Scientist: What is the target, and where does the antibody sit?

Colleague: It is a DUF2249 domain-containing protein from Halobacteria, possibly just one domain. The site is mostly helical, with an adjoining loop. Every structure and binding outcome here is computed, not measured.

Scientist: The target sequence is: MNVQVMPATTIDLRETPPPERHSKIHDSFEALSSGETLRIINDHEPKPLFYEMQAEVEAFDAANYQCEQDGPQKFVADLPKQ

The starting Fv, numbered sequentially along each chain, is: VH: QVQLVQSGGGVVQPGRSLKLSCLASGYSLVWLKMNWVKQRPGRGLEWIGRIKWQSGKTHYNQDFKDRFTISRDKSKNTLYLQMNSLRPEDTAVYYCARLQKRYFKDWGQGTLVTVSS VL: DIQMTQSPSTLSASVGDRVTITCKASENINKHLSWYQQKPGKAPKLLIYGASTLQTGVPSRFSGSGSGTDFTLTISSLQPDDFATYYCGQSNPTSSTFGQGTKVEVK

Modelled complex:
């Protein structure tokens, strides 16, 4: 559990209305500087998002993506920007 | 899979304006980088410019920046090319195209514009 | 702007020939080079990206190589379907540039 990289921004998608989620993720990730990480909290591992960003987003450091379950229906995923 | 369907071409007189459309459908559109590419008859491909779908930020080939404007309407999932002060050398097929990272993976079918008196 | 120069402009070849097309960038673009095929009346089609990775569905007789400024598209044994015009291209965050094209035609 020891986190060596503190995220620059954290979004709890469980608190974000579904129609706003994709835009919020996009805007938050785009606002990062190189080397920063967007943390998202979700009720399942966000695999569709991972594959979408891996395919579309050059600045996404997919090799250093991490996702850990931090409780029932709580998944914490780190989306690093390179 | 992203599909691109173009419309809006035709024959116009020099000095007039024309607006081309490109309807995008498929996956999530927030990450799209959409482009316009010109091809004169018998000639090569010439990049006009690009727009990031979510932000609306544009970049242009300087040869087109003063007369051509790229925009999009997120509610209609449509990309536009506004062409002003048209000249005979603007006669061409115009493609919309999606840049995936650094390569053009999806192309529209092309729209012919003819600028003739 | 990064300029892309293809050679040759036109290439006459026969079915079965090995065809080589070159593309030179005016500055280092690492492996960020793509190849496109275009037939008359049709939109361009992506063949190769990242200098050497074949797009899904592209026959294995097509290959790409190179890094930096010098790149090559090779067709190991030309087929009737391969008579077309080929373009190289590069993209960075602010612009995209294409080579002028190479028409591969029947000898």

What happens with VH p.Leu29Phe/p.Lys52Glu plus VL p.Asn92Asp?

Colleague: VH Lys52 grazes target Glu30, and the other two have no steady contact. Predicted binding is essentially unchanged. None of the replacements engages the target, which may explain it. The starting design remains the baseline.

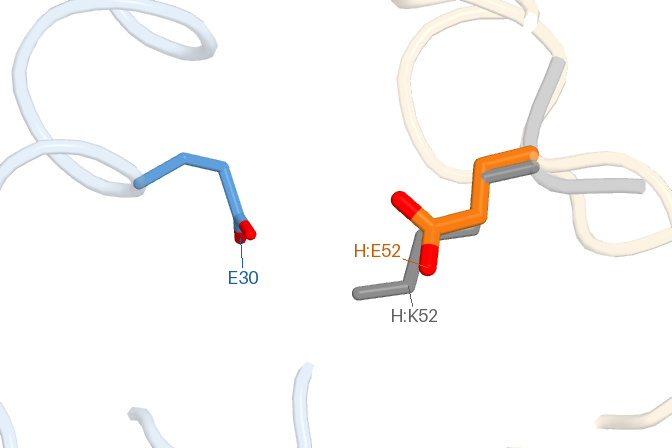
VH p.Lys52Glu near target Glu30, with the old side chain gray, the new one orange and target residues blue. Here and below, any dashes link polar atoms that lie close in one sampled model; the description keeps to bonds found in a majority of the models.

Scientist: And VH p.Lys52Trp alone?

Colleague: This replaces the same light touch on target Glu30. Predicted binding is reduced, and no reliable pose emerges. Since glutamate was tolerated in the previous combination, bulk seems a likelier problem than lost charge.

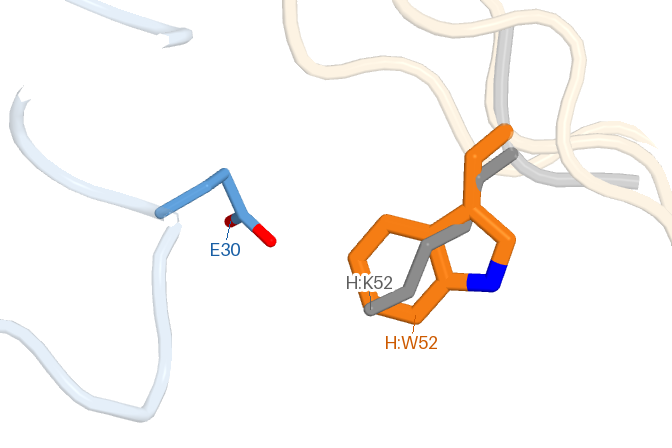
VH p.Lys52Trp near target Glu30.

Scientist: What about VH p.Trp31Arg?

Colleague: In CDR-H1, Trp31 lies against target His26, Phe29, Glu52, Met53, Glu56 and Val57, and hydrogen-bonds to Glu52. The edit sharply reduces predicted binding, leaving the placement uncertain. A flexible, charged side chain probably cannot replace a ring on this partly hydrophobic patch.

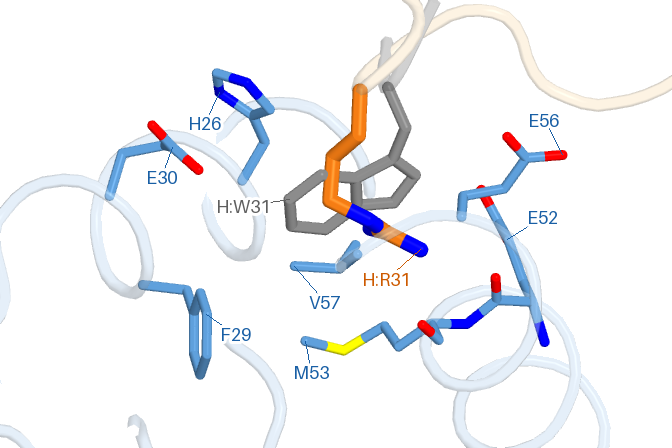
VH p.Trp31Arg overlaid on the baseline pose, with target His26, Phe29, Met53 and Val57.

Scientist: How does VH p.Arg102Ser fare?

Colleague: Arg102, in CDR-H3, packs against target Glu58 and forms a salt bridge with it. Predicted binding is reduced. Serine only brushes Glu58, presumably being too short and lacking the charge to pair with it.

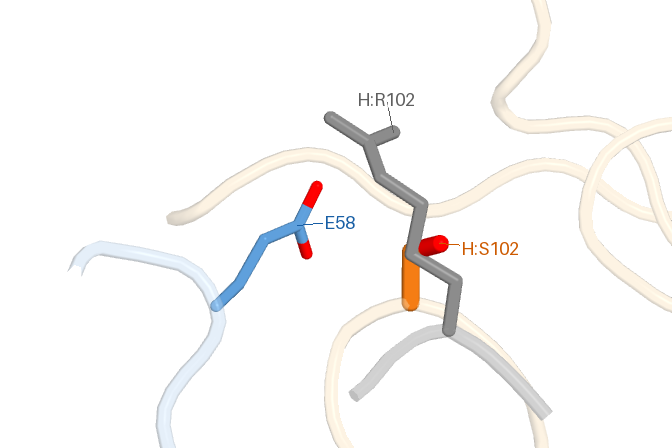
VH p.Arg102Ser beside target Glu58.

Scientist: Suppose we combine VH p.Val30Ile/p.Ser55Asn/p.Gln100Arg?

Colleague: Val30 rests on target His22 and His26, while Ser55 has no steady partner. Gln100 contacts target Glu56 and hydrogen-bonds to the Ala55 backbone. Predicted binding is improved, making this candidate the baseline.

Ile30 keeps both histidines and adds packing and a backbone hydrogen bond with target Glu52. Asn55 skims target His26 and Asp27, and Arg100 forms a salt bridge with Glu56. Elsewhere, VH Lys74 gains a hydrogen bond to target Ser23. Fuller packing and charge pairing may both help, but this candidate cannot separate them.

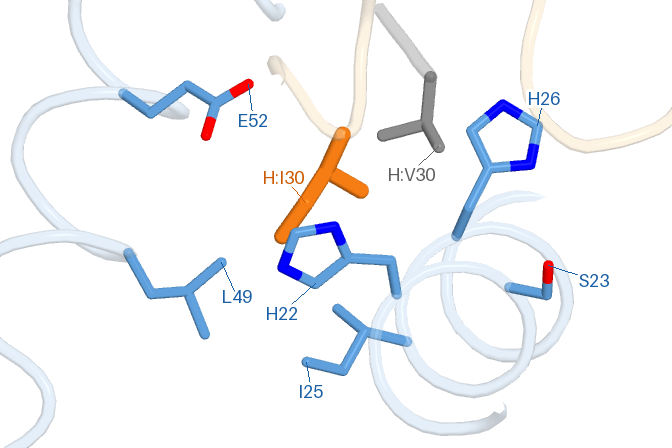
VH p.Val30Ile among target His22, His26 and Glu52.

Scientist: What does VH p.Arg98Asn do?

Colleague: Arg98 also forms a salt bridge with target Glu56. Without it, predicted binding is greatly reduced and the complex cannot be placed with confidence. Short, neutral asparagine likely cannot sustain that pairing, and Arg100 apparently does not compensate.

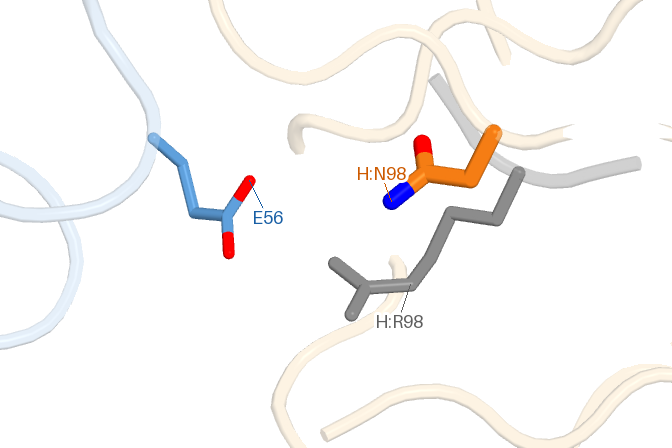
VH p.Arg98Asn near target Glu56.

Scientist: And returning to valine with VH p.Ile30Val?

Colleague: Ile30 touches target His22, His26 and Glu52. Predicted binding is reduced by a wide margin. Valine retains the histidines but loses Glu52, and the hydrogen bonds from the VH Trp31 backbone to target Glu52 and from VH Lys74 to target Ser23 disappear. This isolates isoleucine's contribution, and suggests its extra carbon helps seat the whole loop.

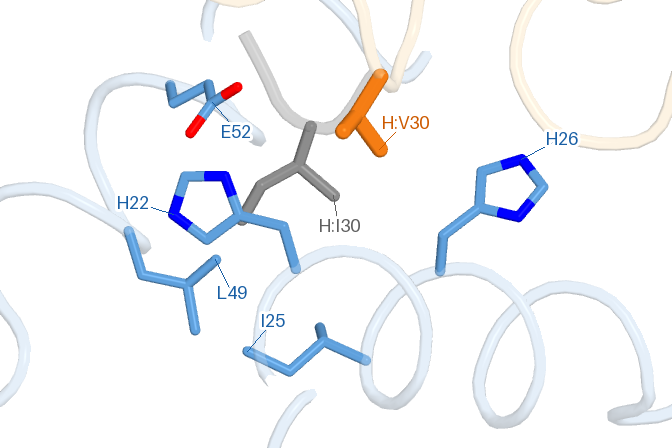
VH p.Ile30Val with target His22, His26 and Glu52.

Scientist: What comes of VH p.Ser28Tyr?

Colleague: In the baseline, Ser28 only just reaches target His22. Predicted binding is improved, so tyrosine is carried forward. It merely grazes target Glu52, which does not explain the gain. The effect may be indirect: VH Leu29 now packs against target Glu56, and VH Trp31 trades its packing on target Glu52 for Ile25, adding a hydrogen bond to Glu30.

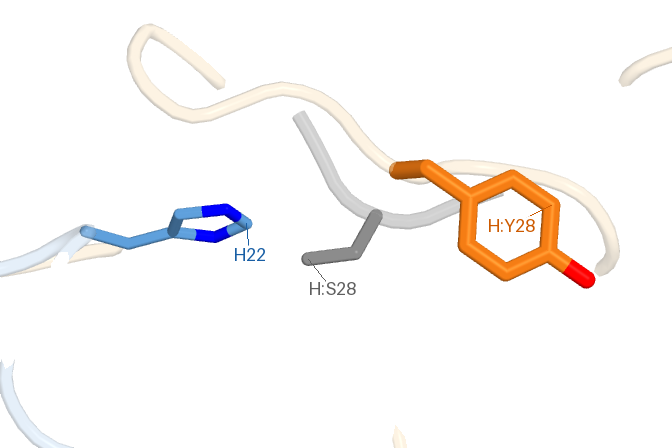
VH p.Ser28Tyr near target His22.

Scientist: How about VH p.Tyr28Gln/p.Arg98Gln/p.Lys101Phe?

Colleague: Tyr28 brushes target Glu52, and Arg98 pairs with Glu56. Lys101 lies against target Glu56 and Glu58 and hydrogen-bonds to the target's Gln54 backbone. Predicted binding is heavily reduced, with no dependable pose. Removing two positive charges beside an acidic stretch is a plausible cause, consistent with VH p.Arg98Asn, though no single edit can be blamed.

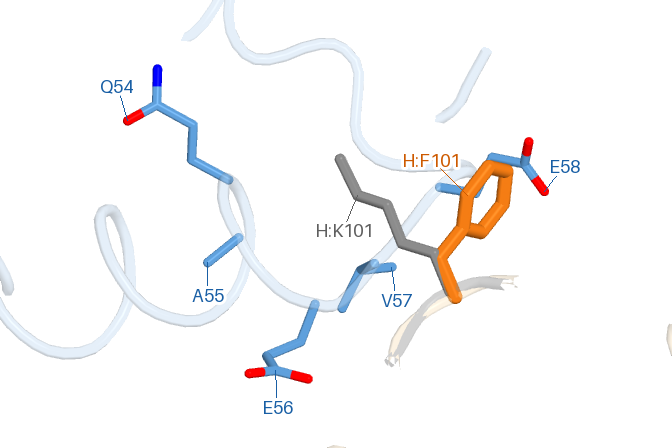
VH p.Lys101Phe overlaid on the baseline pose, with target Gln54, Glu56 and Glu58.

Scientist: And VH p.Ile30Glu/p.Lys33Glu/p.Arg100Asn?

Colleague: Ile30 sits on target His22, His26 and Glu52. Lys33 lightly touches target Glu56, with which Arg100 forms a salt bridge. Here too predicted binding is greatly reduced and the pose is uncertain. Two new acids could repel the target's glutamates, but lost packing and the missing arginine are equally entangled in the result.

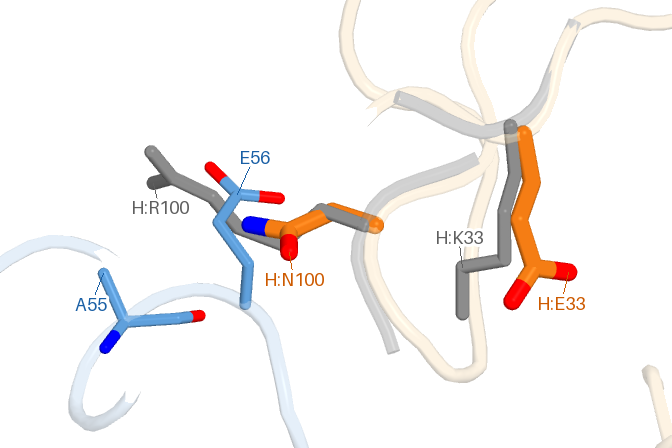
VH p.Arg100Asn/p.Lys33Glu overlaid on the baseline pose, with target Ala55 and Glu56.

Scientist: What about the conservative VH p.Leu29Met?

Colleague: Leu29 now packs against target Glu52 and Glu56. The swap reduces predicted binding. Methionine touches the same residues, so contacts alone give no explanation. Perhaps branched, less flexible leucine fits more snugly.

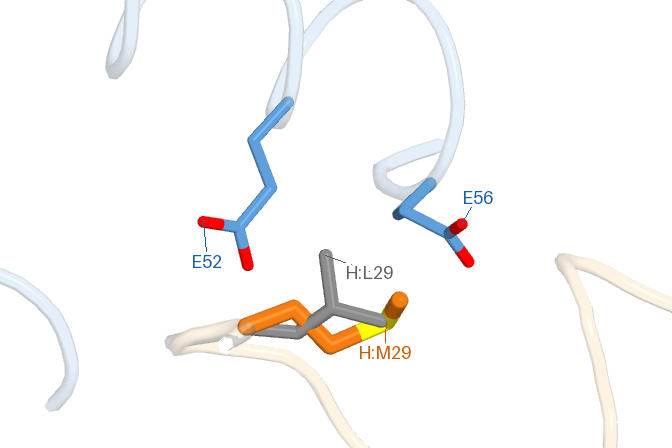
VH p.Leu29Met against target Glu52 and Glu56.

Scientist: What happens with VH p.Trp31Phe?

Colleague: Trp31 covers target Ile25, His26, Phe29, Leu49, Met53 and Val57, hydrogen-bonding to Glu30 and, through its backbone, to Glu52. Predicted binding is improved, and this becomes the baseline.

Phenylalanine keeps target His26, Phe29, Met53, Val57 and the backbone bond. VH Arg100 adds packing on target Ala55, while VH Lys101 gains Val57 and a backbone-to-backbone hydrogen bond with Glu56. VH Arg102 loses target Glu58. The smaller ring may let CDR-H3 settle differently while still covering the hydrophobic patch.

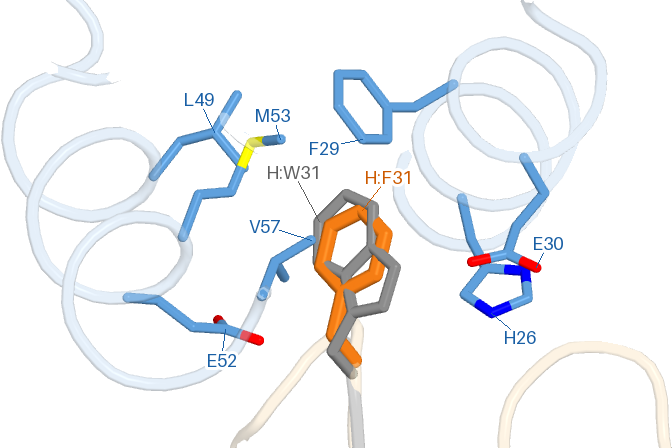
VH p.Trp31Phe among target His26, Phe29, Met53 and Val57.

Scientist: And VH p.Leu29Gly?

Colleague: Leu29 still rests on target Glu52 and Glu56. Predicted binding is strongly reduced. Glycine scarcely reaches Glu52 and loses Glu56, although VH Asn55 now packs against target His26. Removing the side chain probably leaves a gap and loosens the loop.

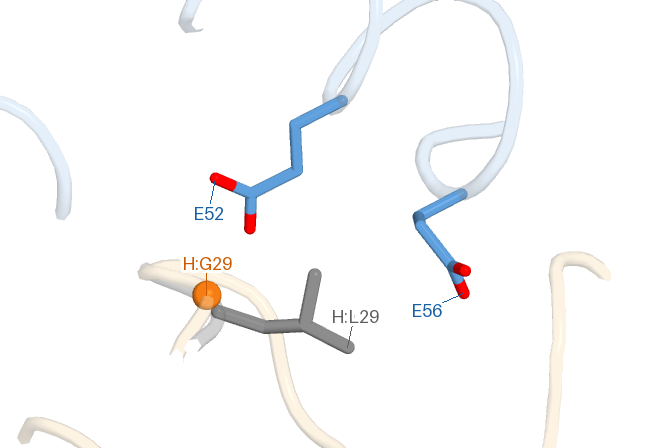
VH p.Leu29Gly near target Glu52 and Glu56.

Scientist: What does VH p.Phe31Ser give?

Colleague: Phe31 contacts target His26, Phe29, Met53 and Val57, with its backbone bonded to Glu52. With serine, predicted binding is drastically reduced and no convincing pose remains. Together with the arginine result, this suggests that the patch needs a sizeable nonpolar surface, which either aromatic residue supplies.

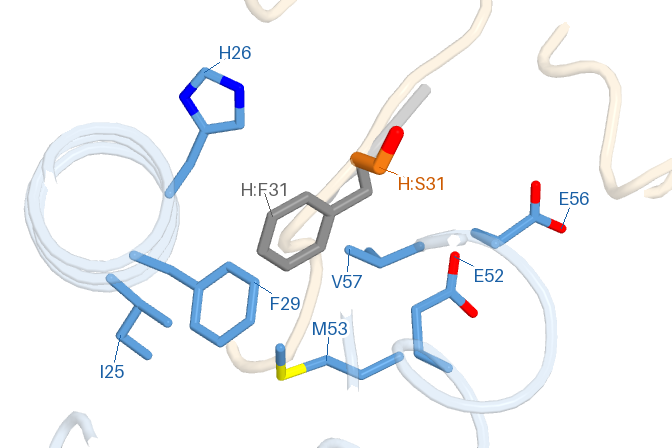
VH p.Phe31Ser with target His26, Phe29, Met53 and Val57.

Scientist: How does VH p.Ile30Arg/p.Gln54Leu/p.Arg100His do?

Colleague: Ile30 packs against target His22 and His26 and bonds through its backbone to Glu52. VH Gln54 touches both histidines and hydrogen-bonds to target Ser23. Arg100 contacts target Ala55 and pairs with Glu56. Predicted binding is much reduced, without a trustworthy pose. The edits likely disturb packing, a hydrogen bond and a salt bridge together, so their shares are unknown.

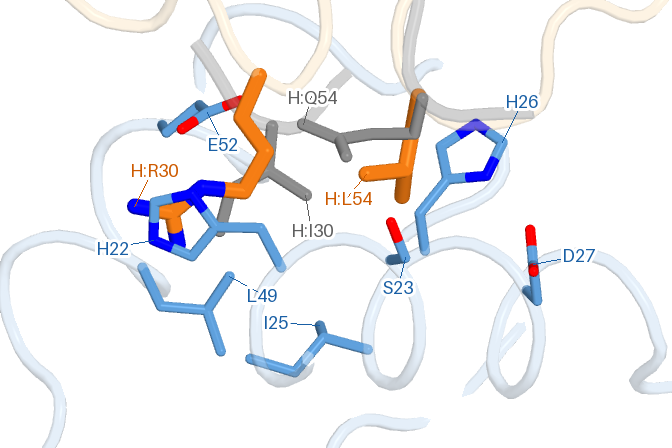
VH p.Ile30Arg/p.Gln54Leu overlaid on the baseline pose, with target His22, Ser23, His26 and Glu52.

Scientist: Which design is best overall?

Colleague: The one carrying VH p.Ser28Tyr/p.Val30Ile/p.Trp31Phe/p.Ser55Asn/p.Gln100Arg, with VL unaltered. Its modelled interface is confident, and predicted binding is greatly improved over the start.

Its sequence is: VH: QVQLVQSGGGVVQPGRSLKLSCLASGYYLIFLKMNWVKQRPGRGLEWIGRIKWQNGKTHYNQDFKDRFTISRDKSKNTLYLQMNSLRPEDTAVYYCARLRKRYFKDWGQGTLVTVSS VL: DIQMTQSPSTLSASVGDRVTITCKASENINKHLSWYQQKPGKAPKLLIYGASTLQTGVPSRFSGSGSGTDFTLTISSLQPDDFATYYCGQSNPTSSTFGQGTKVEVK

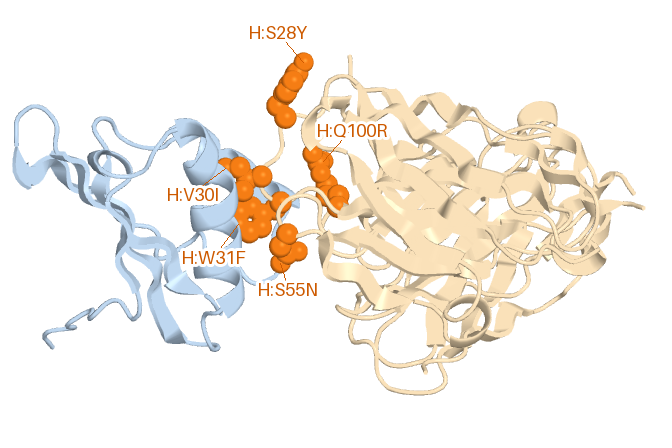
The final complex, with the target pale blue, the binder pale orange and side chains differing from the start as orange spheres.

Scientist: So what does this target want from a binder?

Colleague: The predictions favor a hydrophobic CDR-H1 beside a positively charged CDR-H3. VH position 31 wants an aromatic ring, preferably phenylalanine, against target His26, Phe29, Met53 and Val57. Isoleucine suits VH 30, on target His22 and His26, and leucine suits VH 29, on Glu52 and Glu56. Tyrosine is favored at VH 28, perhaps indirectly.

Target Glu56 calls for arginine at VH 98, supported by VH Arg100 and Lys101, although those two are never edited alone. In CDR-H2, VH Gln54 bonds to target Ser23 and VH Lys52 pairs with target Glu30, but neither is shown to be essential.

The predictions argue against shrinking VH 29 or 30, small polar or charged residues at VH 31, tryptophan at VH 52, and stripping positive charge from CDR-H3.